Q: The target is a CdiI immunity protein domain-containing protein from Alphaproteobacteria: MPAQMSDEFEGLCVGLDTALCRPHARAATIEDSRKRLDSAIHEALSGFDAASLVSLRDFISDVLASDDPAKQLEELWMNLKPTKVFFGGSNADESNSAYVYIFKQVRRAIEEKLTSAE

The starting minibinder is: SEAITELRLKTQDLLQETKAKKKPDLDKYYDIMDDAKEIEKNLPDDKKSKWLFKILLDLIEILKEVIEIYSKNN

Predicted structure:
């Protein structure tokens, strides 16, 4: 059974999918692709206040700690009927799941924002 | 389902169609713009609706950029 989606997770996913739709020059390297993803994550998080970031981080952490986080994250993402679909690990070694990699990067970005706001 | 979600899906569909056909459909784009104005007029006064509507406007702006790209390719 997929986890119940929080409003914060829905907003993050819709915003991230939207940011990833921006026209861009063809990526020359894997590093360029990672930078584009990082930029899209920061764009998607830009509207979140501290309480929403904590709530989002906690939801992501709960899903990542579940029995099959890759499947749950993919199901949550696909339920929103996104433009983007992810395959395999983009360069992650976590069970060949791009979803696990991406949402770990989202959580890392959240932690950086929360630490900077101190 | 909410009107914001329905228009987001419609906008996503046109965005993908425009990229695939490499040809803009301006009539569909103007319909989306009109629908967005109607949604704004009737937008519920809650945090989630305002937040999702702002994201929808960002997506429509991205669609506009893509339409402009493929308008110049013809």
């Amino acid at each position: 059974m997929p986890a119940q989606m929080s409003d914060e997770f829905e907003g993050l996913c819709v915003g991230l999918d939207t940011a990833l739709c921006r026209p861009h020059a063809r990526a020359a390297t894997i590093e360029d692709s990672r930078k584009r993803l990082d930029s899209a994550i920061h764009e998607a998080l830009s509207g979140f206040d501290a309480a929403s970031l904590v709530s989002l981080r906690d939801f992501i952490s709960d899903v990542l700690a579940s029995d099959d986080p890759a499947k749950q994250l993919e199901e949550l993402w696909m339920n929103l009927k996104p433009t983007k679909v992810f395959f395999g690990g983009s360069n992650a070694d976590e069970s060949n799941s791009a979803y696990v990699y991406i949402f770990k990067q989202v959580r890392r970005a959240i932690e950086e924002k929360l630490t900077s706001a101190e | 389902s909410e009107a914001i979600t329905e228009l987001r899906l419609k906008t996503q569909d046109l965005l993908q169609e425009t990229k695939a056909k490499k040809k803009p459909d301006l009539d569909k784009y103007y319909d989306i713009m009109d629908d967005a104005k109607e949604i704004e007029k009737n937008l519920p006064d809650d945090k989630k609706s305002k937040w999702l509507f702002k994201i929808l406007l960002d997506l429509i702006e991205i669609l506009k950029e893509v339409i402009e790209i493929y308008s110049k390719n013809n």

A: All structures and changes in binding discussed here are computed predictions, unconfirmed by measurement.

Q: The binder's Lys48, in helix 3, rests against target Asp7 and forms salt bridges with Asp7 and Glu10. Would Lys48Ala be a gain or a loss for binding?

A: A predicted loss. Alanine still touches Asp7, but the salt bridges vanish. New packing by binder Leu52, Ile55 and Val66 apparently cannot replace that charge pairing. The starting design stays as the template, the best design so far.

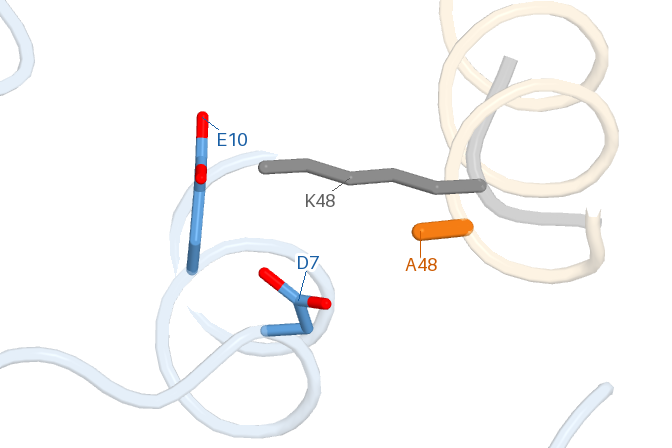
Lys48Ala beside target Asp7 and Glu10, with the old side chain gray, the new one orange and target residues blue. Each close-up shows one of several predicted models, with close polar atoms joined by dashes; the text counts only contacts that most of the models share.

Q: Ile62, further along helix 3, lies against target Thr18, Cys21 and Arg22. Does Ile62Glu sacrifice binding strength?

A: Yes, a great deal of predicted strength. The binder has no reliable placement on the target. Burying a charge in this packed patch is probably costly, even with Arg22 nearby.

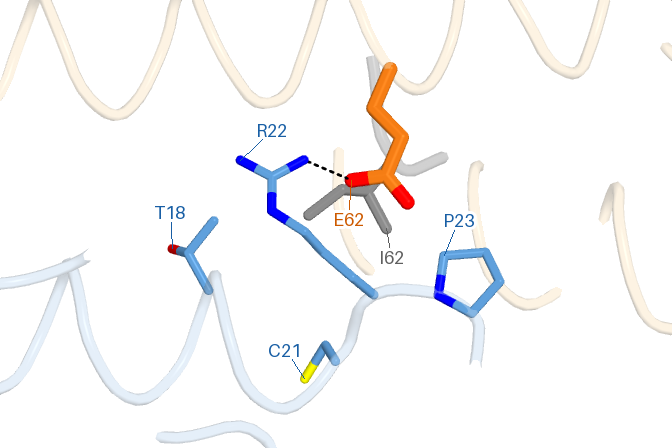
Ile62Glu with target Thr18, Cys21, Arg22 and Pro23.

Q: In helix 1, Gln12 hydrogen-bonds to target Asp17. Does Gln12Met weaken binding?

A: Yes, sharply in the prediction, and no convincing complex emerges. Methionine has similar reach but cannot donate that hydrogen bond, which likely matters.

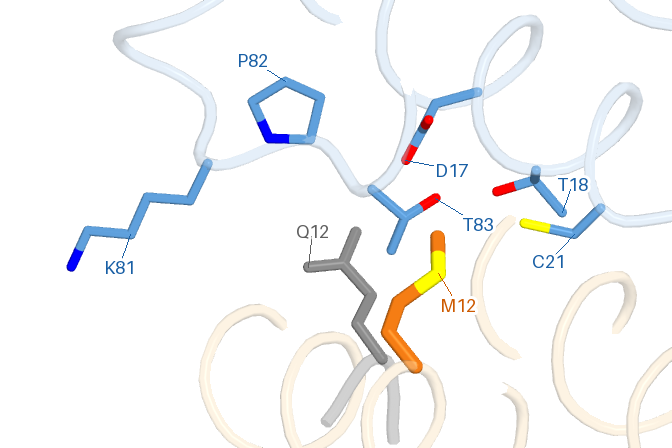
Gln12Met with target Asp17, Thr18, Cys21 and Thr83.

Q: Would Lys48Glu, reversing the charge that pairs with target Asp7 and Glu10, be a gain or a loss?

A: A large predicted loss, with the binder's position left uncertain. An acid facing other acids presumably turns attraction into repulsion, which would explain why it fares worse than alanine.

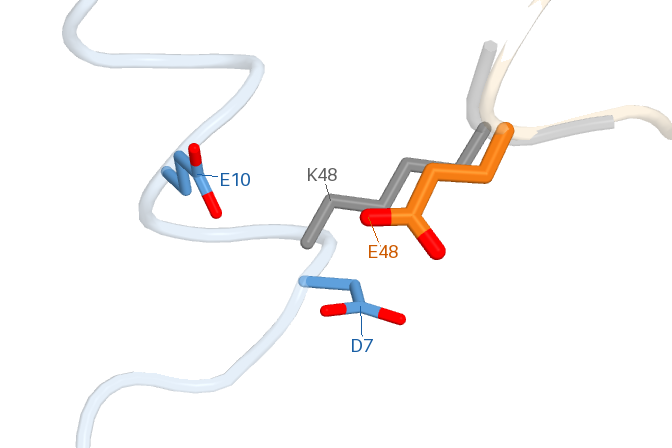
Lys48Glu, laid onto the template's pose, with target Asp7 and Glu10.

Q: Does Gln12Asn, shortening the amide that reaches target Asp17, sacrifice strength?

A: Yes, predicted strength falls. Asparagine hydrogen-bonds to target Thr83 instead. It seems too short for Asp17, though staying polar may be why it costs less than methionine.

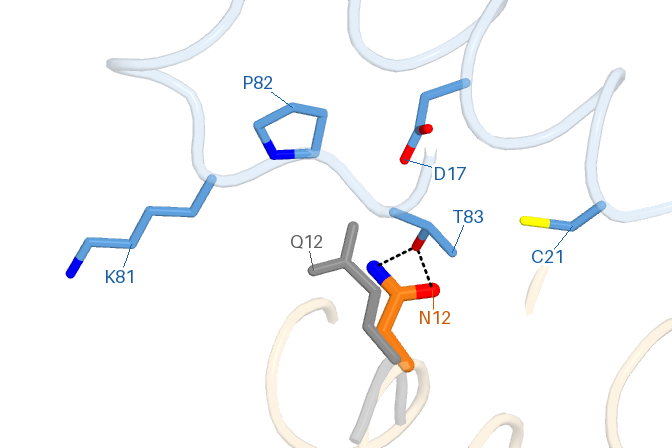
Gln12Asn with target Asp17, Cys21, Lys81 and Thr83.

Q: Gln16, a turn further along helix 1, leans on Thr83 in a target loop. Does Gln16Ile weaken binding?

A: No, it is predicted to strengthen it, and this becomes the template. Isoleucine only grazes Thr83, while binder Lys19 gains a hydrogen bond to the backbone of target Cys21 and binder Val66 meets target Pro23. The benefit may be indirect, through how the binder sits.

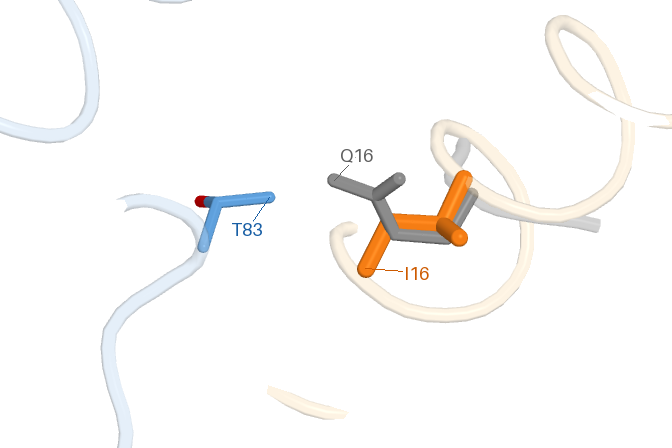
Gln16Ile beside target Thr83.

Q: With Ile16 in place, would Gln12Ile, replacing the hydrogen-bond partner of target Asp17, be a gain or a loss?

A: A large computed loss. Ile12 lies against target Thr83, and binder Arg8 now pairs with target Asp17 and Thr18. Binder Leu9 leaves target Lys81, and Lys19 loses its backbone hydrogen bond. Glutamine's combination of length and polarity appears hard to replace.

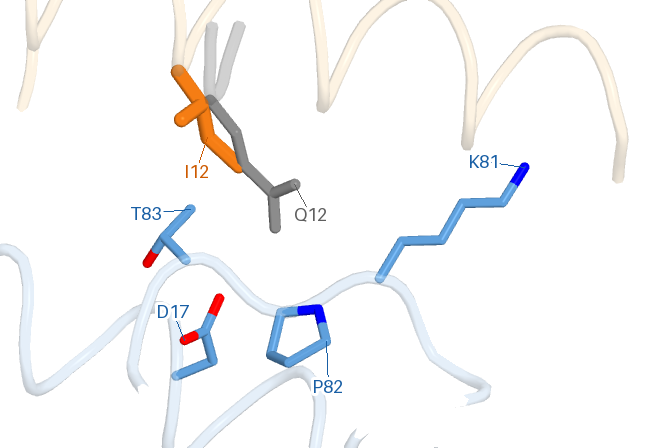
Gln12Ile with target Asp17, Lys81, Pro82 and Thr83.

Q: Lys47, in helix 3, forms a salt bridge with target Asp49. Does Lys47Glu sacrifice strength?

A: Yes, heavily according to the prediction, which yields no dependable binding arrangement. The likely cause is that a negative charge now faces Asp49.

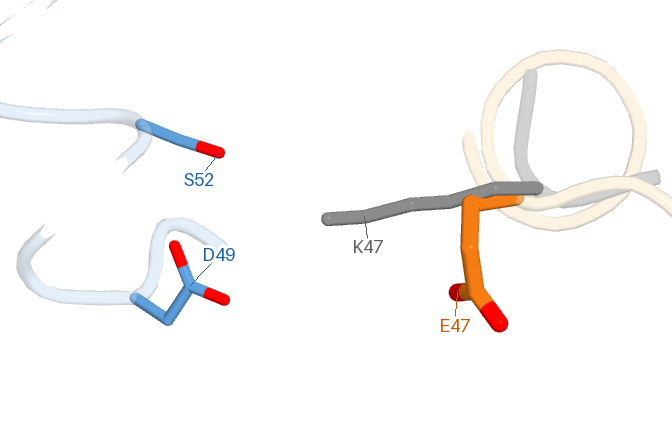
Lys47Glu with target Asp49 and Ser52.

Q: Ile55 sits on a target helix, against Val14, Gly15 and Thr18. Does Ile55Leu weaken binding?

A: Yes, modelled binding is much weaker. Leucine keeps Val14 and Gly15 but trades Thr18 for Gly11, and binder Gln12 adds a hydrogen bond to target Thr83. Isoleucine's branching may fit this surface better, although such modest shifts hardly explain the size of the drop.

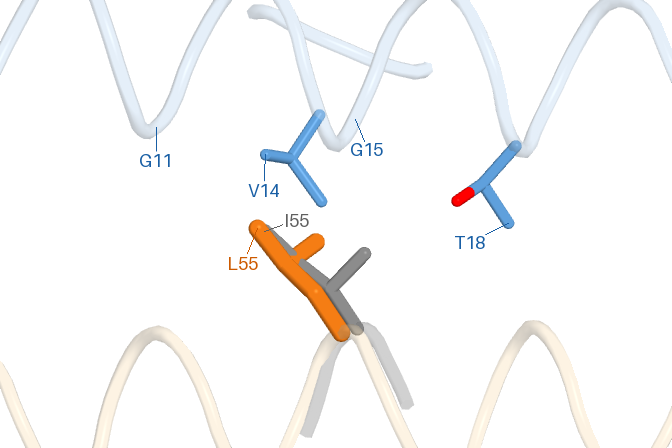
Ile55Leu with target Gly11, Val14, Gly15 and Thr18.

Q: Leu52, also in helix 3, just brushes target Glu10. Would Leu52Gln be a gain or a loss?

A: A large predicted loss, with no trustworthy fit to the target. So light a contact doesn't account for it. Leucine may supply nonpolar packing that supports this part of the binder.

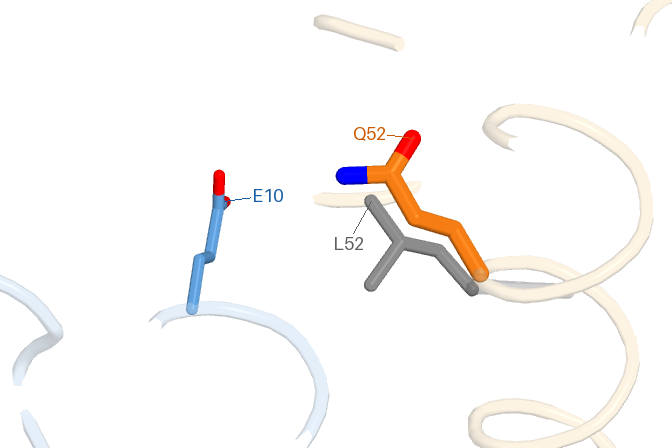
Leu52Gln beside target Glu10.

Q: Does Lys48Asn, putting a neutral amide in place of the salt bridges to target Asp7 and Glu10, sacrifice strength?

A: Yes, strength is expected to fall. Like alanine, asparagine touches Asp7 without a salt bridge. Neutral replacements hurt and a negative one hurts more, suggesting that positive charge is what counts.

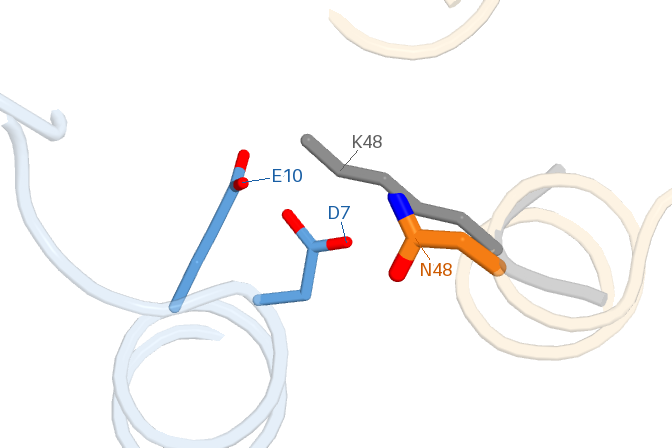
Lys48Asn with target Asp7 and Glu10.

Q: Leu9, in helix 1, rests on target Lys81. Does Leu9Phe weaken binding?

A: Yes, in the prediction it does, so Leu9 stays. Phenylalanine also rests on Lys81, and the contacts offer no clear explanation.

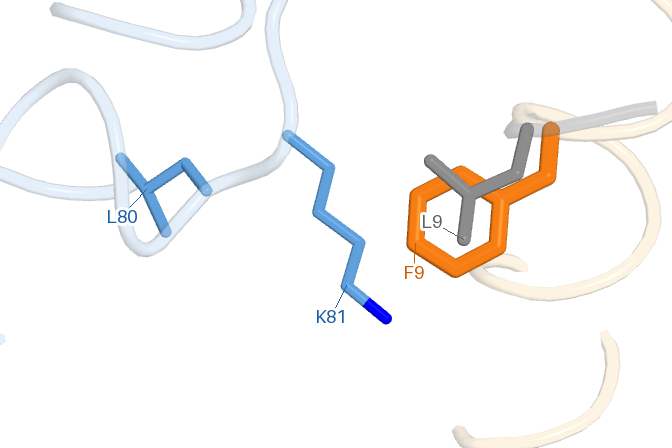
Leu9Phe with target Leu80 and Lys81.

Q: Trp51, in helix 3, covers target Glu8, Gly11 and Phe48. Would Trp51Arg be a gain or a loss?

A: A large predicted gain, making this the new template. Arginine keeps the contact with Phe48 and hydrogen-bonds to target Ser52, while binder Ile55 picks up target Gly11. A long, positive side chain probably suits these acidic surroundings, and shedding the bulky ring may let the helix settle.

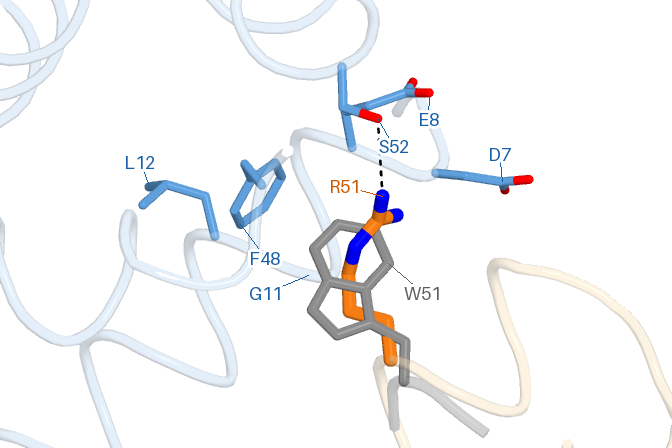
Trp51Arg with target Asp7, Glu8, Gly11, Phe48 and Ser52.

Q: In this template, Leu52 packs against target Val14. Does Leu52Lys sacrifice strength?

A: Yes, much of the predicted strength goes. Lys52 makes no lasting contact with the target, and binder Lys48 loses its salt bridge to target Glu10. Together with the glutamine result, this suggests the position needs a nonpolar side chain despite the nearby acid.

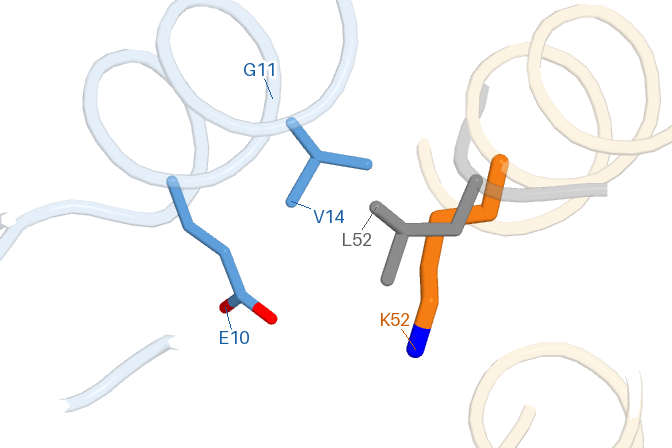
Leu52Lys with target Glu10, Gly11 and Val14.

Q: Lys19, in helix 1, hydrogen-bonds to the backbone of target Cys21 but sits near the like charge of target Lys84. Does Lys19Ile weaken binding?

A: No, predicted binding looks about the same, and the template is unchanged. Ile19 has no stable target contact. Binder Gln12 leaves target Asp17 and Thr83 for the backbone of Lys81, binder Arg8 bonds to the backbone of target Leu80, and binder Val66 leaves target Pro23. The new bonds and relief from repulsion may offset the losses.

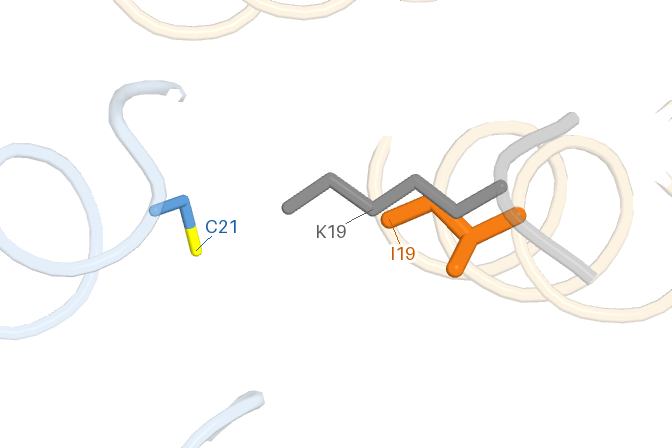
Lys19Ile beside target Cys21.

Q: Its neighbor Ala20 has no consistent contact with the target. Would Ala20Ser be a gain or a loss?

A: A predicted loss. Serine doesn't engage the target either, and binder Val66 comes away from target Pro23. Serine favors helices less than alanine does, so the effect may lie within the binder.

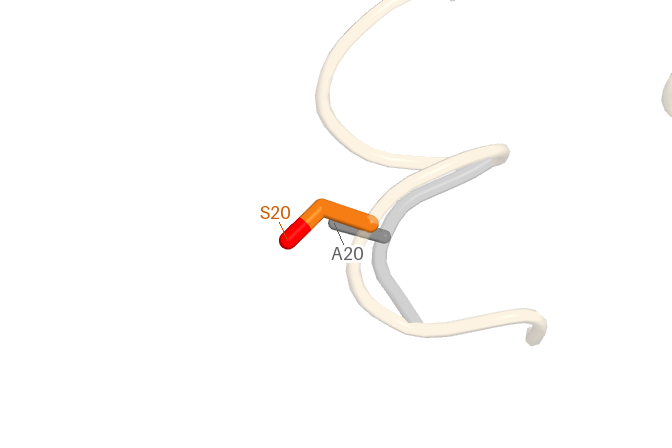
Ala20Ser, with no target residue close enough to be drawn.

Q: Arg51 lies against target Phe48 and hydrogen-bonds to target Ser52. Does Arg51Gly sacrifice strength?

A: Yes, the computed loss is large, and the binder finds no well-defined position. Glycine removes those side-chain contacts and may loosen helix 3, so arginine's advantage over tryptophan is probably more than reduced bulk.

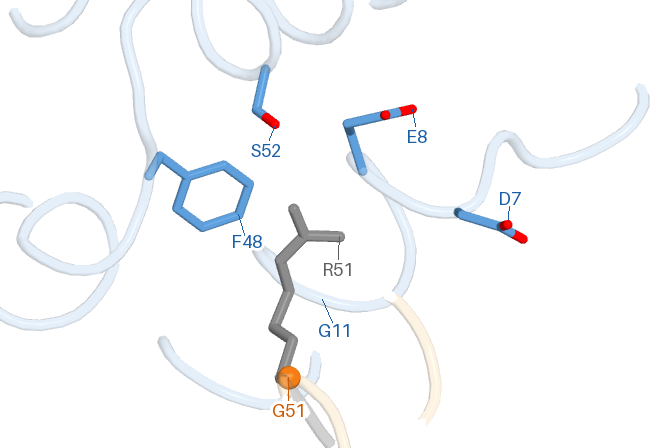
Arg51Gly, laid onto the template's pose, with target Asp7, Glu8, Phe48 and Ser52.

Q: Does Leu9Tyr, at the contact with target Lys81, weaken binding?

A: No, binding looks unaffected in the prediction, and Leu9 is kept. Tyrosine touches Lys81 just as leucine does. The contacts don't show why it is tolerated when phenylalanine wasn't, and those steps began from different templates.

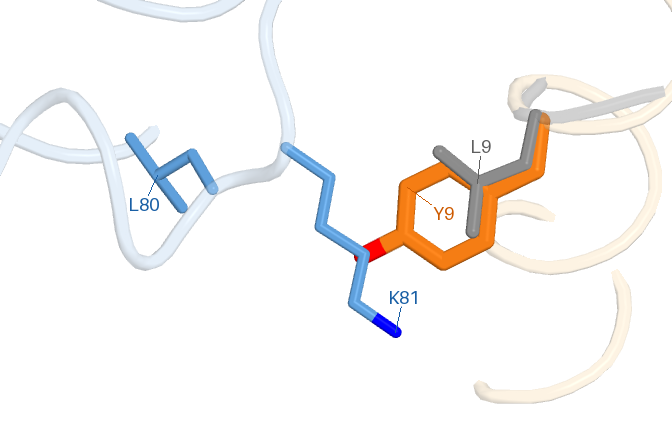
Leu9Tyr with target Leu80 and Lys81.

Q: Which design comes out best overall?

A: The one carrying the mutations Gln16Ile and Trp51Arg. It is predicted to bind far better than the start, with a confidently modelled interface: SEAITELRLKTQDLLIETKAKKKPDLDKYYDIMDDAKEIEKNLPDDKKSKRLFKILLDLIEILKEVIEIYSKNN

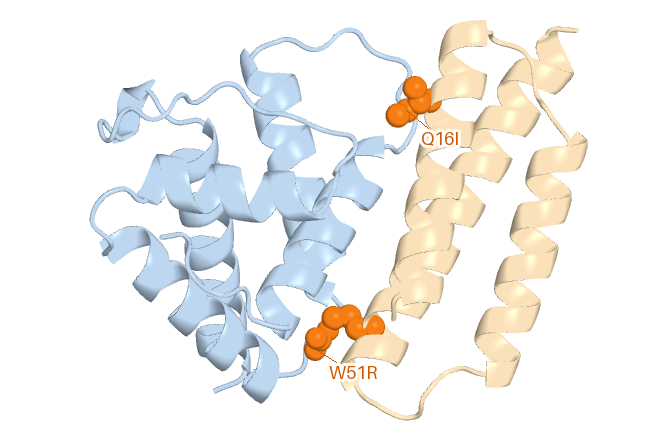
The final complex, with the target pale blue, the binder pale orange and the changed side chains as orange spheres.

Q: What does this target want from a binder?

A: The predictions favor a helix 3 that is positive at one end and nonpolar further along. Lys47 and Lys48 meet the target's Asp49, Asp7 and Glu10, while Arg51 reaches target Phe48 and Ser52. Binder Leu52, Ile55 and Ile62 then cover the target from Gly11 to Arg22, joined by binder Leu59, Val66 and Ile69, which no step varies.

On helix 1, they favor Gln12, a long polar side chain near target Asp17 and Thr83, along with isoleucine at 16 and alanine at 20. Positions 9 and 19 allow some substitution, without a predicted gain.

They disfavor acids at binder positions 47, 48 and 62, loss of charge at 48, glycine at 51, polar side chains at 52, and shorter or nonpolar ones at 12. Even leucine for isoleucine at 55 is predicted to be costly, so shape appears to matter as well as chemistry.